# Nanobody substitutions against a bacterial acyl-CoA thioesterase

The target is a bacterial acyl-CoA thioesterase.

Target sequence: MAGSVETYRGVAYPWLCDSMGHMNTQFYAMLFDGAGFHFLAMIAPYSELAPRRLGWADVRQTTEYKHEVRGGSLLVITTRLLKVGTSSVTYLHEMRNAESGVLHSTSELVTVLFDLDARKAAPLDAAARARASTLLA

Starting nanobody, numbered sequentially along the chain: QVQLQESGGGLVQAGGSLRLSCAASGYRVDTWTNGWYRQAPGKEREFVAAIRTDGATNYADSVKGRFTISRDNAKNTVYLQMNSLKPEDTAVYYCAAIDFRSGGKLYWGQGTQVTVSS

The predicted pose of the binder on its target:
Amino acid sequence: MAGSVETYRGVAYPWLCDSMGHMNTQFYAMLFDGAGFHFLAMIAPYSELAPRRLGWADVRQTTEYKHEVRGGSLLVITTRLLKVGTSSVTYLHEMRNAESGVLHSTSELVTVLFDLDARKAAPLDAAARARASTLLA
Amino acid sequence: QVQLQESGGGLVQAGGSLRLSCAASGYRVDTWTNGWYRQAPGKEREFVAAIRTDGATNYADSVKGRFTISRDNAKNTVYLQMNSLKPEDTAVYYCAAIDFRSGGKLYWGQGTQVTVSS
């Protein structure tokens, strides 16, 4: 899919699963969070943000659960950029079984660039906007 | 040392066509993301088109269907074919390159002027 990038690959280990052998929803959130870290770094690297006292702050997340993840499943998350605002980005994660291609879950996020000192949204700079433009779906 | 050199700009009548070239050195065009941006007088630089390492392309809405980005790996060159040109396409066009695996550093060319007369 155009603009989609791989942001996570891993295993649904047994200790992430409930007594029925299915991955708990809290660990879906953990994996999506990791995918988000990798994706947002492509737009504005943390090494560039930290000295400027800027950070990424999630504003909204909508997660849908399509098919349960069984223990031992091989997982891949791909991410695509849906929208670039003045201070925000909207992106979609899709978690799939790496072997079967079954779509397990989706998560759509709105995340803002945040000024830690002023405690408000900060605009994306020219470099971040240029990187984001090449990633738009 | 990464260098990008644009060529192919000039004056063209509305409805006409131009092909811009971006000769790259210091990296291979199929190993980084390459793009075209443009800047009209008094406006901010805006995205035009990109081609990613896997060959996937994306375009600004204002140019979809009229412009085509491509690359020639043997010549290490990126192209922008611009068809059905309009006066609002008048701008300095910049080639850009991004290595997302190495912190996303942006490299820019010097720019080439495109002027579309009515």
């Amino acid at each position: 899919m155009a603009g989609s990038v791989e942001t996570y690959r891993g295993v649904a280990y047994p200790w992430l699963c409930d007594s029925m052998g299915h991955m708990n929803t809290q660990f879906y959130a953990m994996l999506f969070d990791g995918a988000g870290f990798h994706f947002l770094a492509m737009i504005a690297p943390y090494s560039e943000l930290a000295p400027r006292r800027l950070g990424w702050a999630d504003v909204r997340q909508t997660t849908e659960y399509k098919h349960e993840v069984r223990g031992g499943s091989l997982l891949v998350i791909t991410t695509r950029l849906l929208k670039v605002g003045t201070s925000s980005v909207t992106y979609l994660h899709e978690m799939r079984n790496a072997e079967s291609g079954v779509l397990h879950s989706t998560s759509e996020l709105v995340t803002v660039l945040f000024d830690l000192d002023a405690r408000k949204a900060a605009p994306l700079d020219a470099a971040a906007r240029a990187r984001a433009s090449t990633l738009l779906a | 040392q990464v260098q990008l050199q644009e060529s192919g700009g000039g004056l063209v009548q509305a409805g006409g066509s131009l092909r811009l070239s971006c000769a790259a050195s210091g990296y291979r065009v199929d190993t980084w993301t390459n793009g075209w941006y443009r800047q009209a007088p008094g406006k901010e630089r805006e995205f035009v088109a990109a081609i990613r390492t896997d060959g996937a392309t994306n375009y600004a809405d204002s140019v979809k269907g009229r412009f085509t980005i491509s690359r020639d790996n043997a010549k290490n060159t990126v192209y922008l074919q611009m068809n059905s040109l309009k006066p609002e396409d008048t701008a300095v066009y910049y080639c850009a390159a991004i290595d997302f695996r190495s912190g996303g550093k942006l490299y820019w060319g010097q720019g080439t002027q495109v002027t579309v007369s009515s």

All structures and effects on binding described here come from a prediction model, and none is a laboratory measurement.

## 1. L106F

The starting nanobody serves as the first reference. Its Leu106, in CDR3, rests against Ala127 and Ala130 in the target's C-terminal helix, and this mutant replaces it with the larger, aromatic phenylalanine.

The predicted effect is negative, so the reference stays. Phe106 keeps both alanine contacts and also reaches the target's Arg131, while the binder's Ile98 trades its contact with Arg131 for one with Thr134. The rigid ring may crowd the packing around Arg131. Touching more of the target does not necessarily mean fitting it better.

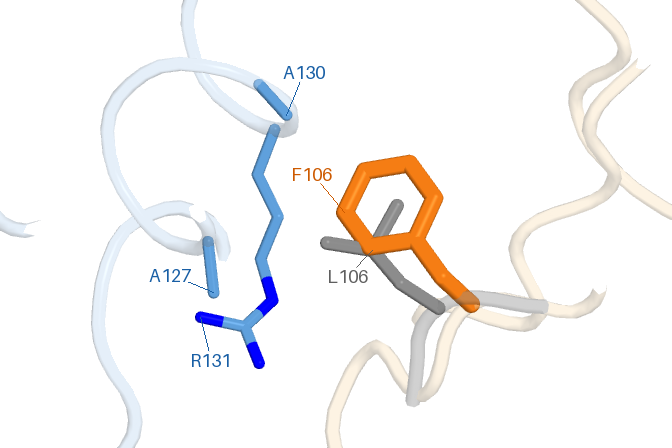
The L106F substitution beside target Ala127, Ala130 and Arg131, with the old side chain in gray, the new one in orange and target residues in blue. These views use one predicted model apiece and draw its polar contacts as dashes; the description keeps to bonds found in a majority of the models.

## 2. G104A

Gly104 in CDR3 forms a hydrogen bond through its backbone to the target's Arg131, but has no side chain to pack with. Alanine adds a methyl group.

This mutant is more likely to bind, by the model, and becomes the reference. Ala104 preserves the hydrogen bond and packs against target Met42, Pro45 and Arg131. Nearby, the binder's Trp108 picks up a contact with Ala130 as Leu106 lets go of it. The methyl probably fills a small space lined by nonpolar atoms, including the aliphatic stem of the arginine. Alanine also allows fewer backbone conformations than glycine, which may steady the loop.

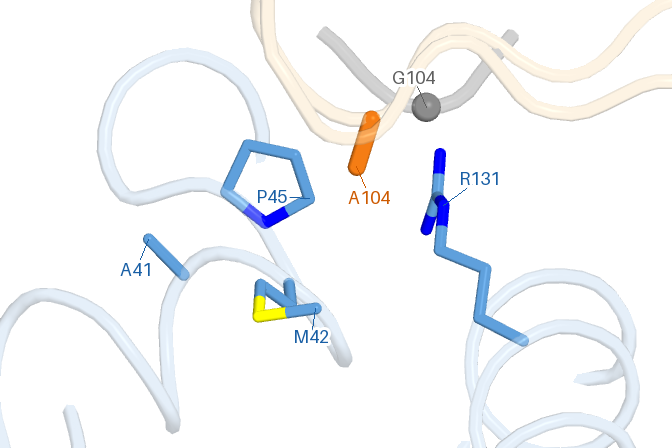
Position 104 changing from glycine to alanine, with target Ala41, Met42, Pro45 and Arg131.

## 3. F100I

Phe100 in CDR3 lies against the target's Met42, Arg131 and Leu135, spanning two helical segments. Isoleucine keeps the position hydrophobic but exchanges the flat ring for a smaller, branched side chain.

The predicted effect is strongly negative, and the mutant is dropped. The model cannot place it on the target with confidence, so there are no new contacts to interpret. A reasonable inference is that hydrophobicity alone is insufficient, and that the site needs the reach and broad face of the phenyl ring.

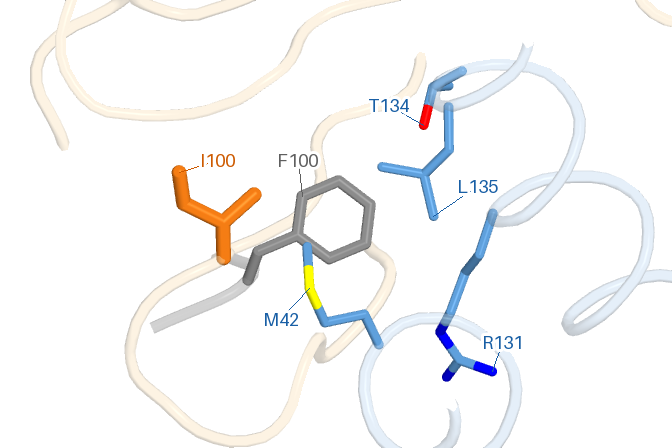
F100I shown with Met42, Arg131, Thr134 and Leu135 of the target.

## 4. I98Y

Ile98, also in CDR3, packs against the target's Arg131. Tyrosine introduces a longer, aromatic side chain with a hydroxyl at its tip.

By the model, the mutant is much less likely to bind, and Ile98 is retained. No reliable binding arrangement emerges. Tyrosine can stack well on arginine in other settings, but here the binder's Phe100 and Ala104 already contact Arg131, and there may be no room for another ring.

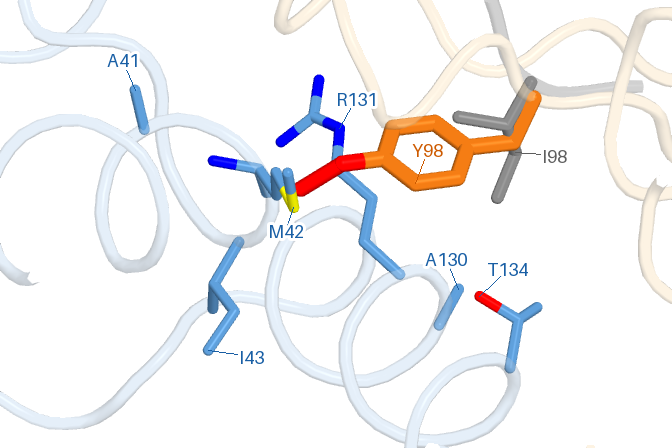
The I98Y substitution among target Ala41, Met42, Ile43, Ala130, Arg131 and Thr134.

## 5. R52V, F100I and L106I

Arg52 in CDR2 meets the target's N-terminal segment, touching Gly3 and hydrogen bonding to the backbone of Ser4. In CDR3, Phe100 contacts target Met42, Arg131 and Leu135, and Leu106 contacts Ala127. This mutant places valine at 52 and isoleucine at both 100 and 106.

Together the substitutions have a large negative predicted effect, and none is carried forward. The placement of the nanobody becomes uncertain. Valine cannot reproduce the arginine's side-chain hydrogen bond, but F100I alone already causes a loss of this kind, so the result says little about the other two substitutions.

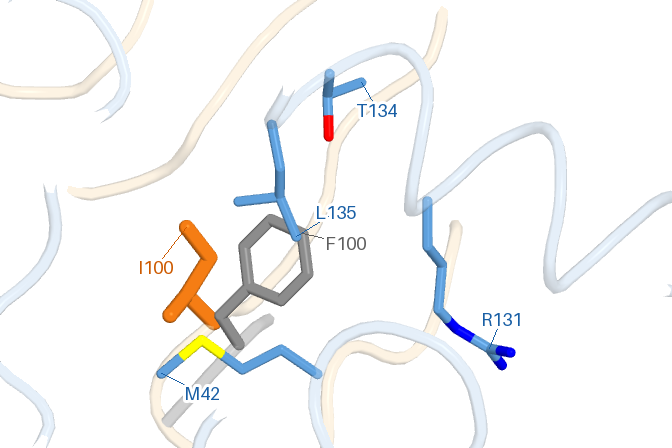
F100I from the triple mutant, drawn with target Met42, Arg131, Thr134 and Leu135.

## 6. F100V

Here valine, which is branched like isoleucine but a carbon smaller, replaces the Phe100 ring that packs on target Met42, Arg131 and Leu135.

The model makes this mutant far less likely to bind, and the reference stands. Again it finds no dependable structure for the complex. The agreement with F100I supports the idea that a short aliphatic side chain cannot cover the surface that the ring does.

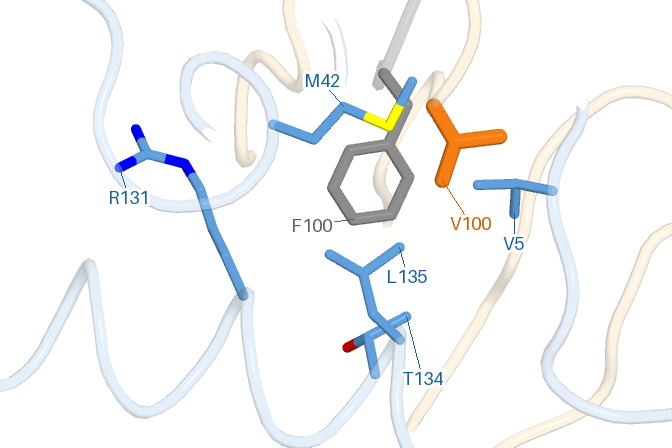
F100V alongside target Val5, Met42, Arg131, Thr134 and Leu135.

## 7. N58I

In the reference, Asn58 of CDR2 hydrogen bonds to the backbone of the target's Ser133, near the end of the C-terminal helix. Isoleucine replaces its polar amide with hydrocarbon.

The predicted effect is about neutral, and the reference keeps Asn58. Ile58 gives up the hydrogen bond and packs against target Thr134. The nonpolar contact may compensate for the lost bond, or that bond may contribute little, as is common when water competes for the same groups.

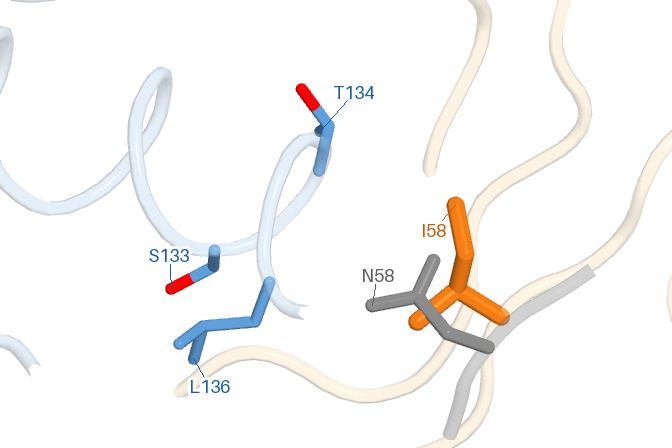
N58I next to Ser133, Thr134 and Leu136 of the target.

## 8. N58T

Threonine offers a shorter polar side chain in place of Asn58 and its hydrogen bond to the target's Ser133 backbone.

This mutant is about as likely to bind as the reference, by the model, and is not adopted. Thr58 only grazes target Ser133, Thr134 and Leu136. Since it neither keeps the bond nor packs firmly, the simplest reading of both single substitutions is that position 58 is tolerant and its hydrogen bond dispensable.

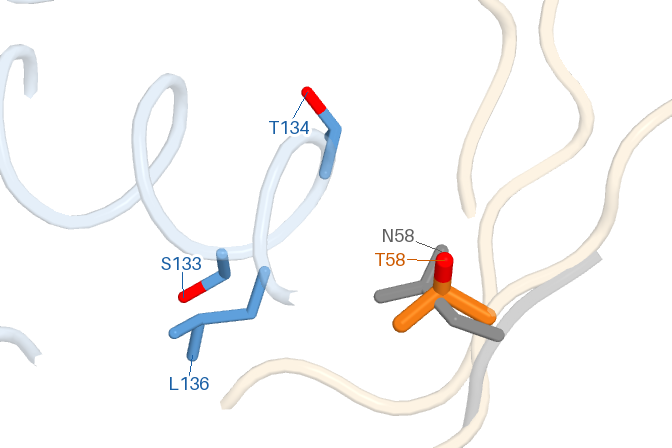
N58T with target residues Ser133, Thr134 and Leu136.

## 9. R52F, A104W and L106Y

This mutant introduces aromatic residues in CDR2 and CDR3. Phenylalanine replaces Arg52, which touches target Gly3 and bonds to the Ser4 backbone. Tryptophan replaces Ala104, which packs against Met42, Pro45 and Arg131 and hydrogen bonds to that arginine through its backbone. Tyrosine replaces Leu106, which touches Ala127.

The predicted effect is heavily negative, leaving the reference unchanged. The model gives no trustworthy placement. Tryptophan may overfill a space that suits a methyl group, tyrosine may share the difficulty of Phe106, and phenylalanine removes the hydrogen bonding of Arg52. Their separate contributions cannot be resolved.

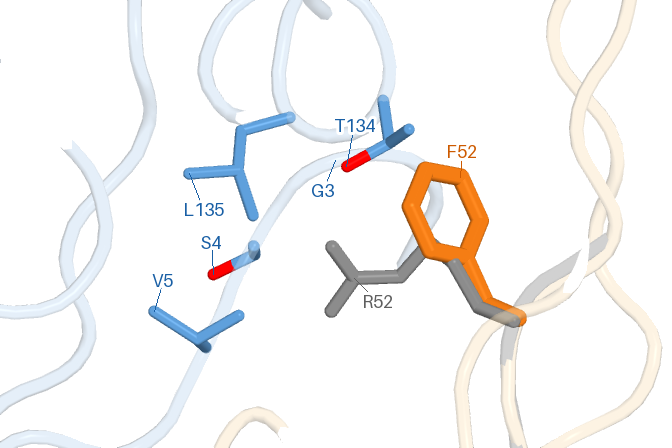
R52F, with the mutant laid onto the earlier design's pose, near target Gly3, Ser4, Val5, Thr134 and Leu135.

## 10. G103F

Gly103 in CDR3 makes only a glancing contact with Pro45, in a loop of the target. Phenylalanine adds a large ring at this position.

The mutant is less likely to bind, by the model, so glycine stays. Phe103 does pack against Pro45, usually a favorable pairing, and the contacts therefore do not explain the loss. One possibility is that the CDR3 loop needs the backbone freedom of glycine here.

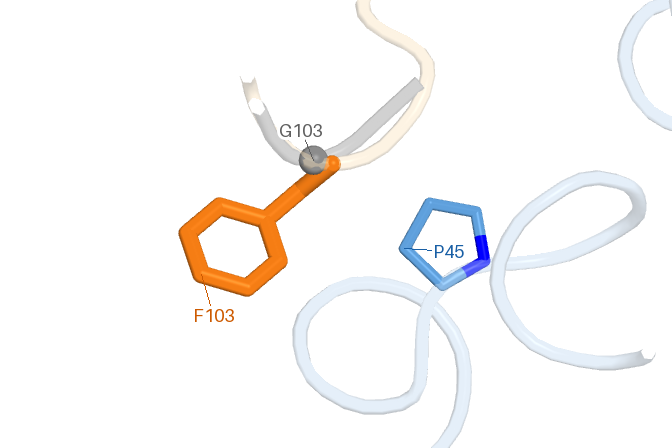
G103F beside the target's Pro45.

## 11. D54P

Asp54 in CDR2 has no consistent contact with the target. Proline removes its negative charge and restricts the backbone.

The predicted effect is essentially nil, and the substitution is not kept. Pro54 also makes no lasting contact. The position appears to lie outside the working interface, in a part of the loop that tolerates proline.

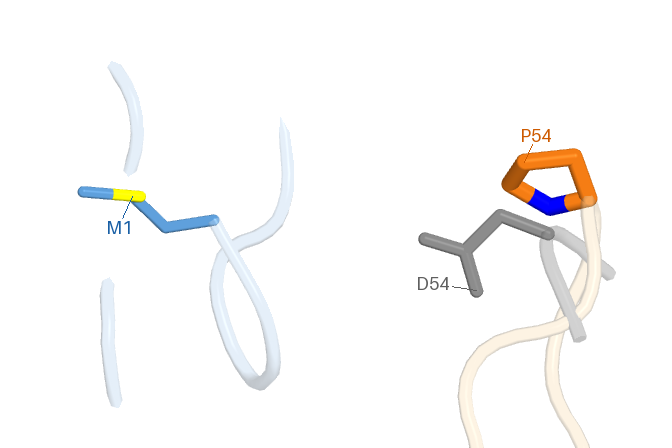
D54P shown with the target's Met1.

## 12. F100H

Histidine keeps an aromatic ring at position 100, though a smaller and more polar one than the phenyl that contacts target Met42, Arg131 and Leu135.

A large negative effect is predicted, and Phe100 remains. His100 still touches Met42 but loses Arg131 and Leu135, so it no longer links the two helical segments. Taken with isoleucine and valine, this suggests that the site needs a side chain that is large, flat and nonpolar all at once.

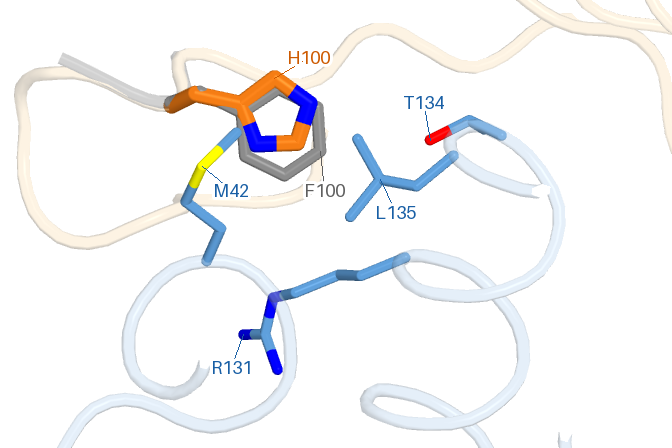
F100H against target Met42, Arg131, Thr134 and Leu135.

## 13. A56S

Ala56 in CDR2 makes no steady contact with the target. Serine adds a hydroxyl with little change in size.

The predicted effect is positive, and this mutant becomes the reference. Ser56 merely brushes target Ala2 and Gly3, but the binder's Arg52 gains a hydrogen bond to the backbone of Leu136. The benefit may be indirect, with serine adjusting CDR2 so that the arginine can reach the target's C-terminal tail.

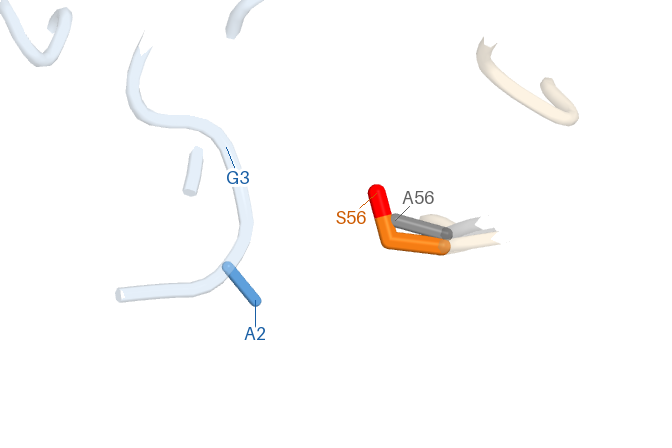
A56S near Ala2 and Gly3 of the target.

## 14. W32Y, N58V and L106I

Trp32 in CDR1, which has no regular target contact, becomes tyrosine. Asn58, now hydrogen bonded to the backbones of target Ser133 and Leu136, becomes valine. Leu106, which touches Ala127, becomes isoleucine.

By the model, the combination is more likely to bind, and all three substitutions enter the reference. Tyr32 makes no steady contact either. Val58 exchanges the hydrogen bonds for packing on Thr134, and Ile106 touches Arg131 as well as Ala127. Compact, branched side chains may fit the helix surface well, while tyrosine could act through the shape of the binder's loops. This mutant alone cannot show which matters.

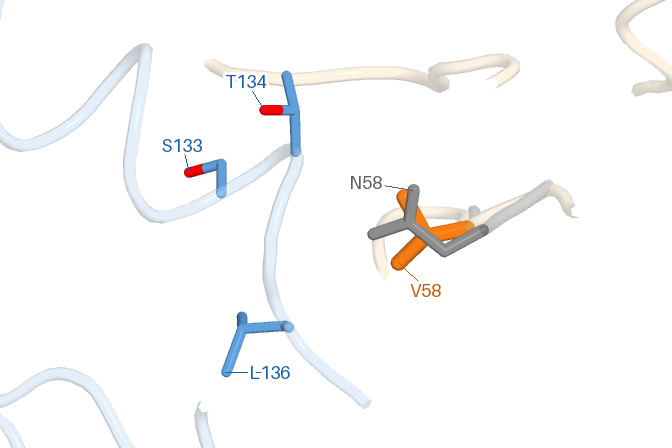
N58V from the triple mutant, with target Ser133, Thr134 and Leu136.

## 15. I106L

Ile106 packs against target Ala127 and Arg131. This mutant restores leucine while retaining Tyr32 and Val58.

The predicted effect is roughly neutral, so the reference keeps isoleucine. Leu106 contacts Ala127 but not Arg131, which suggests that the extra contact adds little. The preceding gain therefore probably comes from W32Y, N58V or the two together, although neither is tested alone.

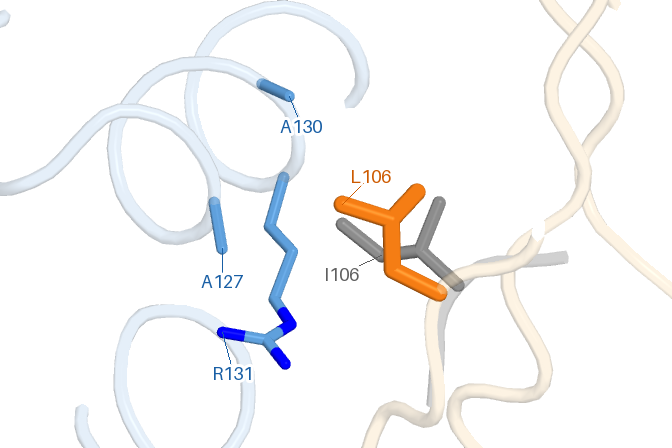
I106L beside target Ala127, Ala130 and Arg131.

## The resulting design

The best design overall is mutant 14, which carries W32Y, A56S, N58V, G104A and L106I. By the model, it is far more likely to bind than the starting nanobody, and its interface is predicted with confidence.

Final sequence: QVQLQESGGGLVQAGGSLRLSCAASGYRVDTYTNGWYRQAPGKEREFVAAIRTDGSTVYADSVKGRFTISRDNAKNTVYLQMNSLKPEDTAVYYCAAIDFRSGAKIYWGQGTQVTVSS

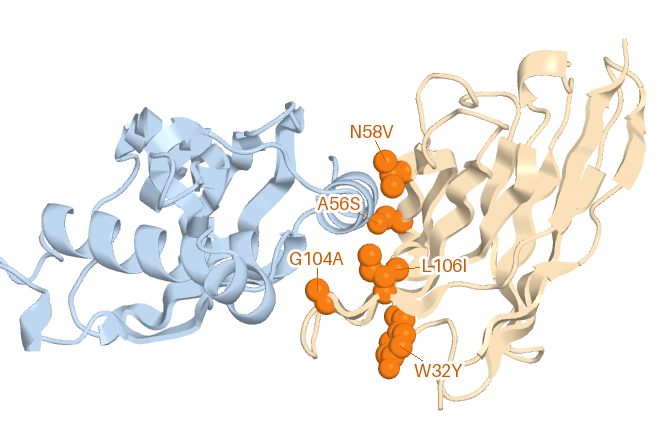
The whole final complex, with the target in pale blue, the binder in pale orange and side chains that differ from the start as orange spheres.

## What this target wants from a binder

The predictions favor a binder that covers the target's C-terminal helix, from Ala127 to Leu135, and reaches across to Met42. CDR3 supplies the clearest requirements. Phe100 spans target Met42, Arg131 and Leu135, and none of the smaller or more polar replacements tried can stand in for it. Around it, the model prefers compact aliphatic residues: Ile98 against Arg131, Ala104 against Met42 and Arg131 with its backbone hydrogen bond intact, and isoleucine or leucine at 106 against Ala127.

Further contacts center on the target's Thr134, which meets the binder's Thr33, Phe47, Ala50 and Val58. Framework Phe47 also touches Ser133, and framework Tyr37 packs on Ala130 and bonds to its backbone. Positions 33, 37, 47 and 50 are never varied, so their preferences are unknown. Arg52 touches target Gly3 and hydrogen bonds to the backbones of Thr134 and Leu136, which suggests keeping a long hydrogen bond donor there, though it is never substituted alone. The predictions favor serine over alanine at 56, accept polar or branched nonpolar residues at 58, and are indifferent to proline at 54.

The main things to avoid, by the model, are removing the phenyl ring at 100 and adding bulk around it. Aromatic substitutions at 98, 103 and 106 each have a negative predicted effect, even where they add contact with the target.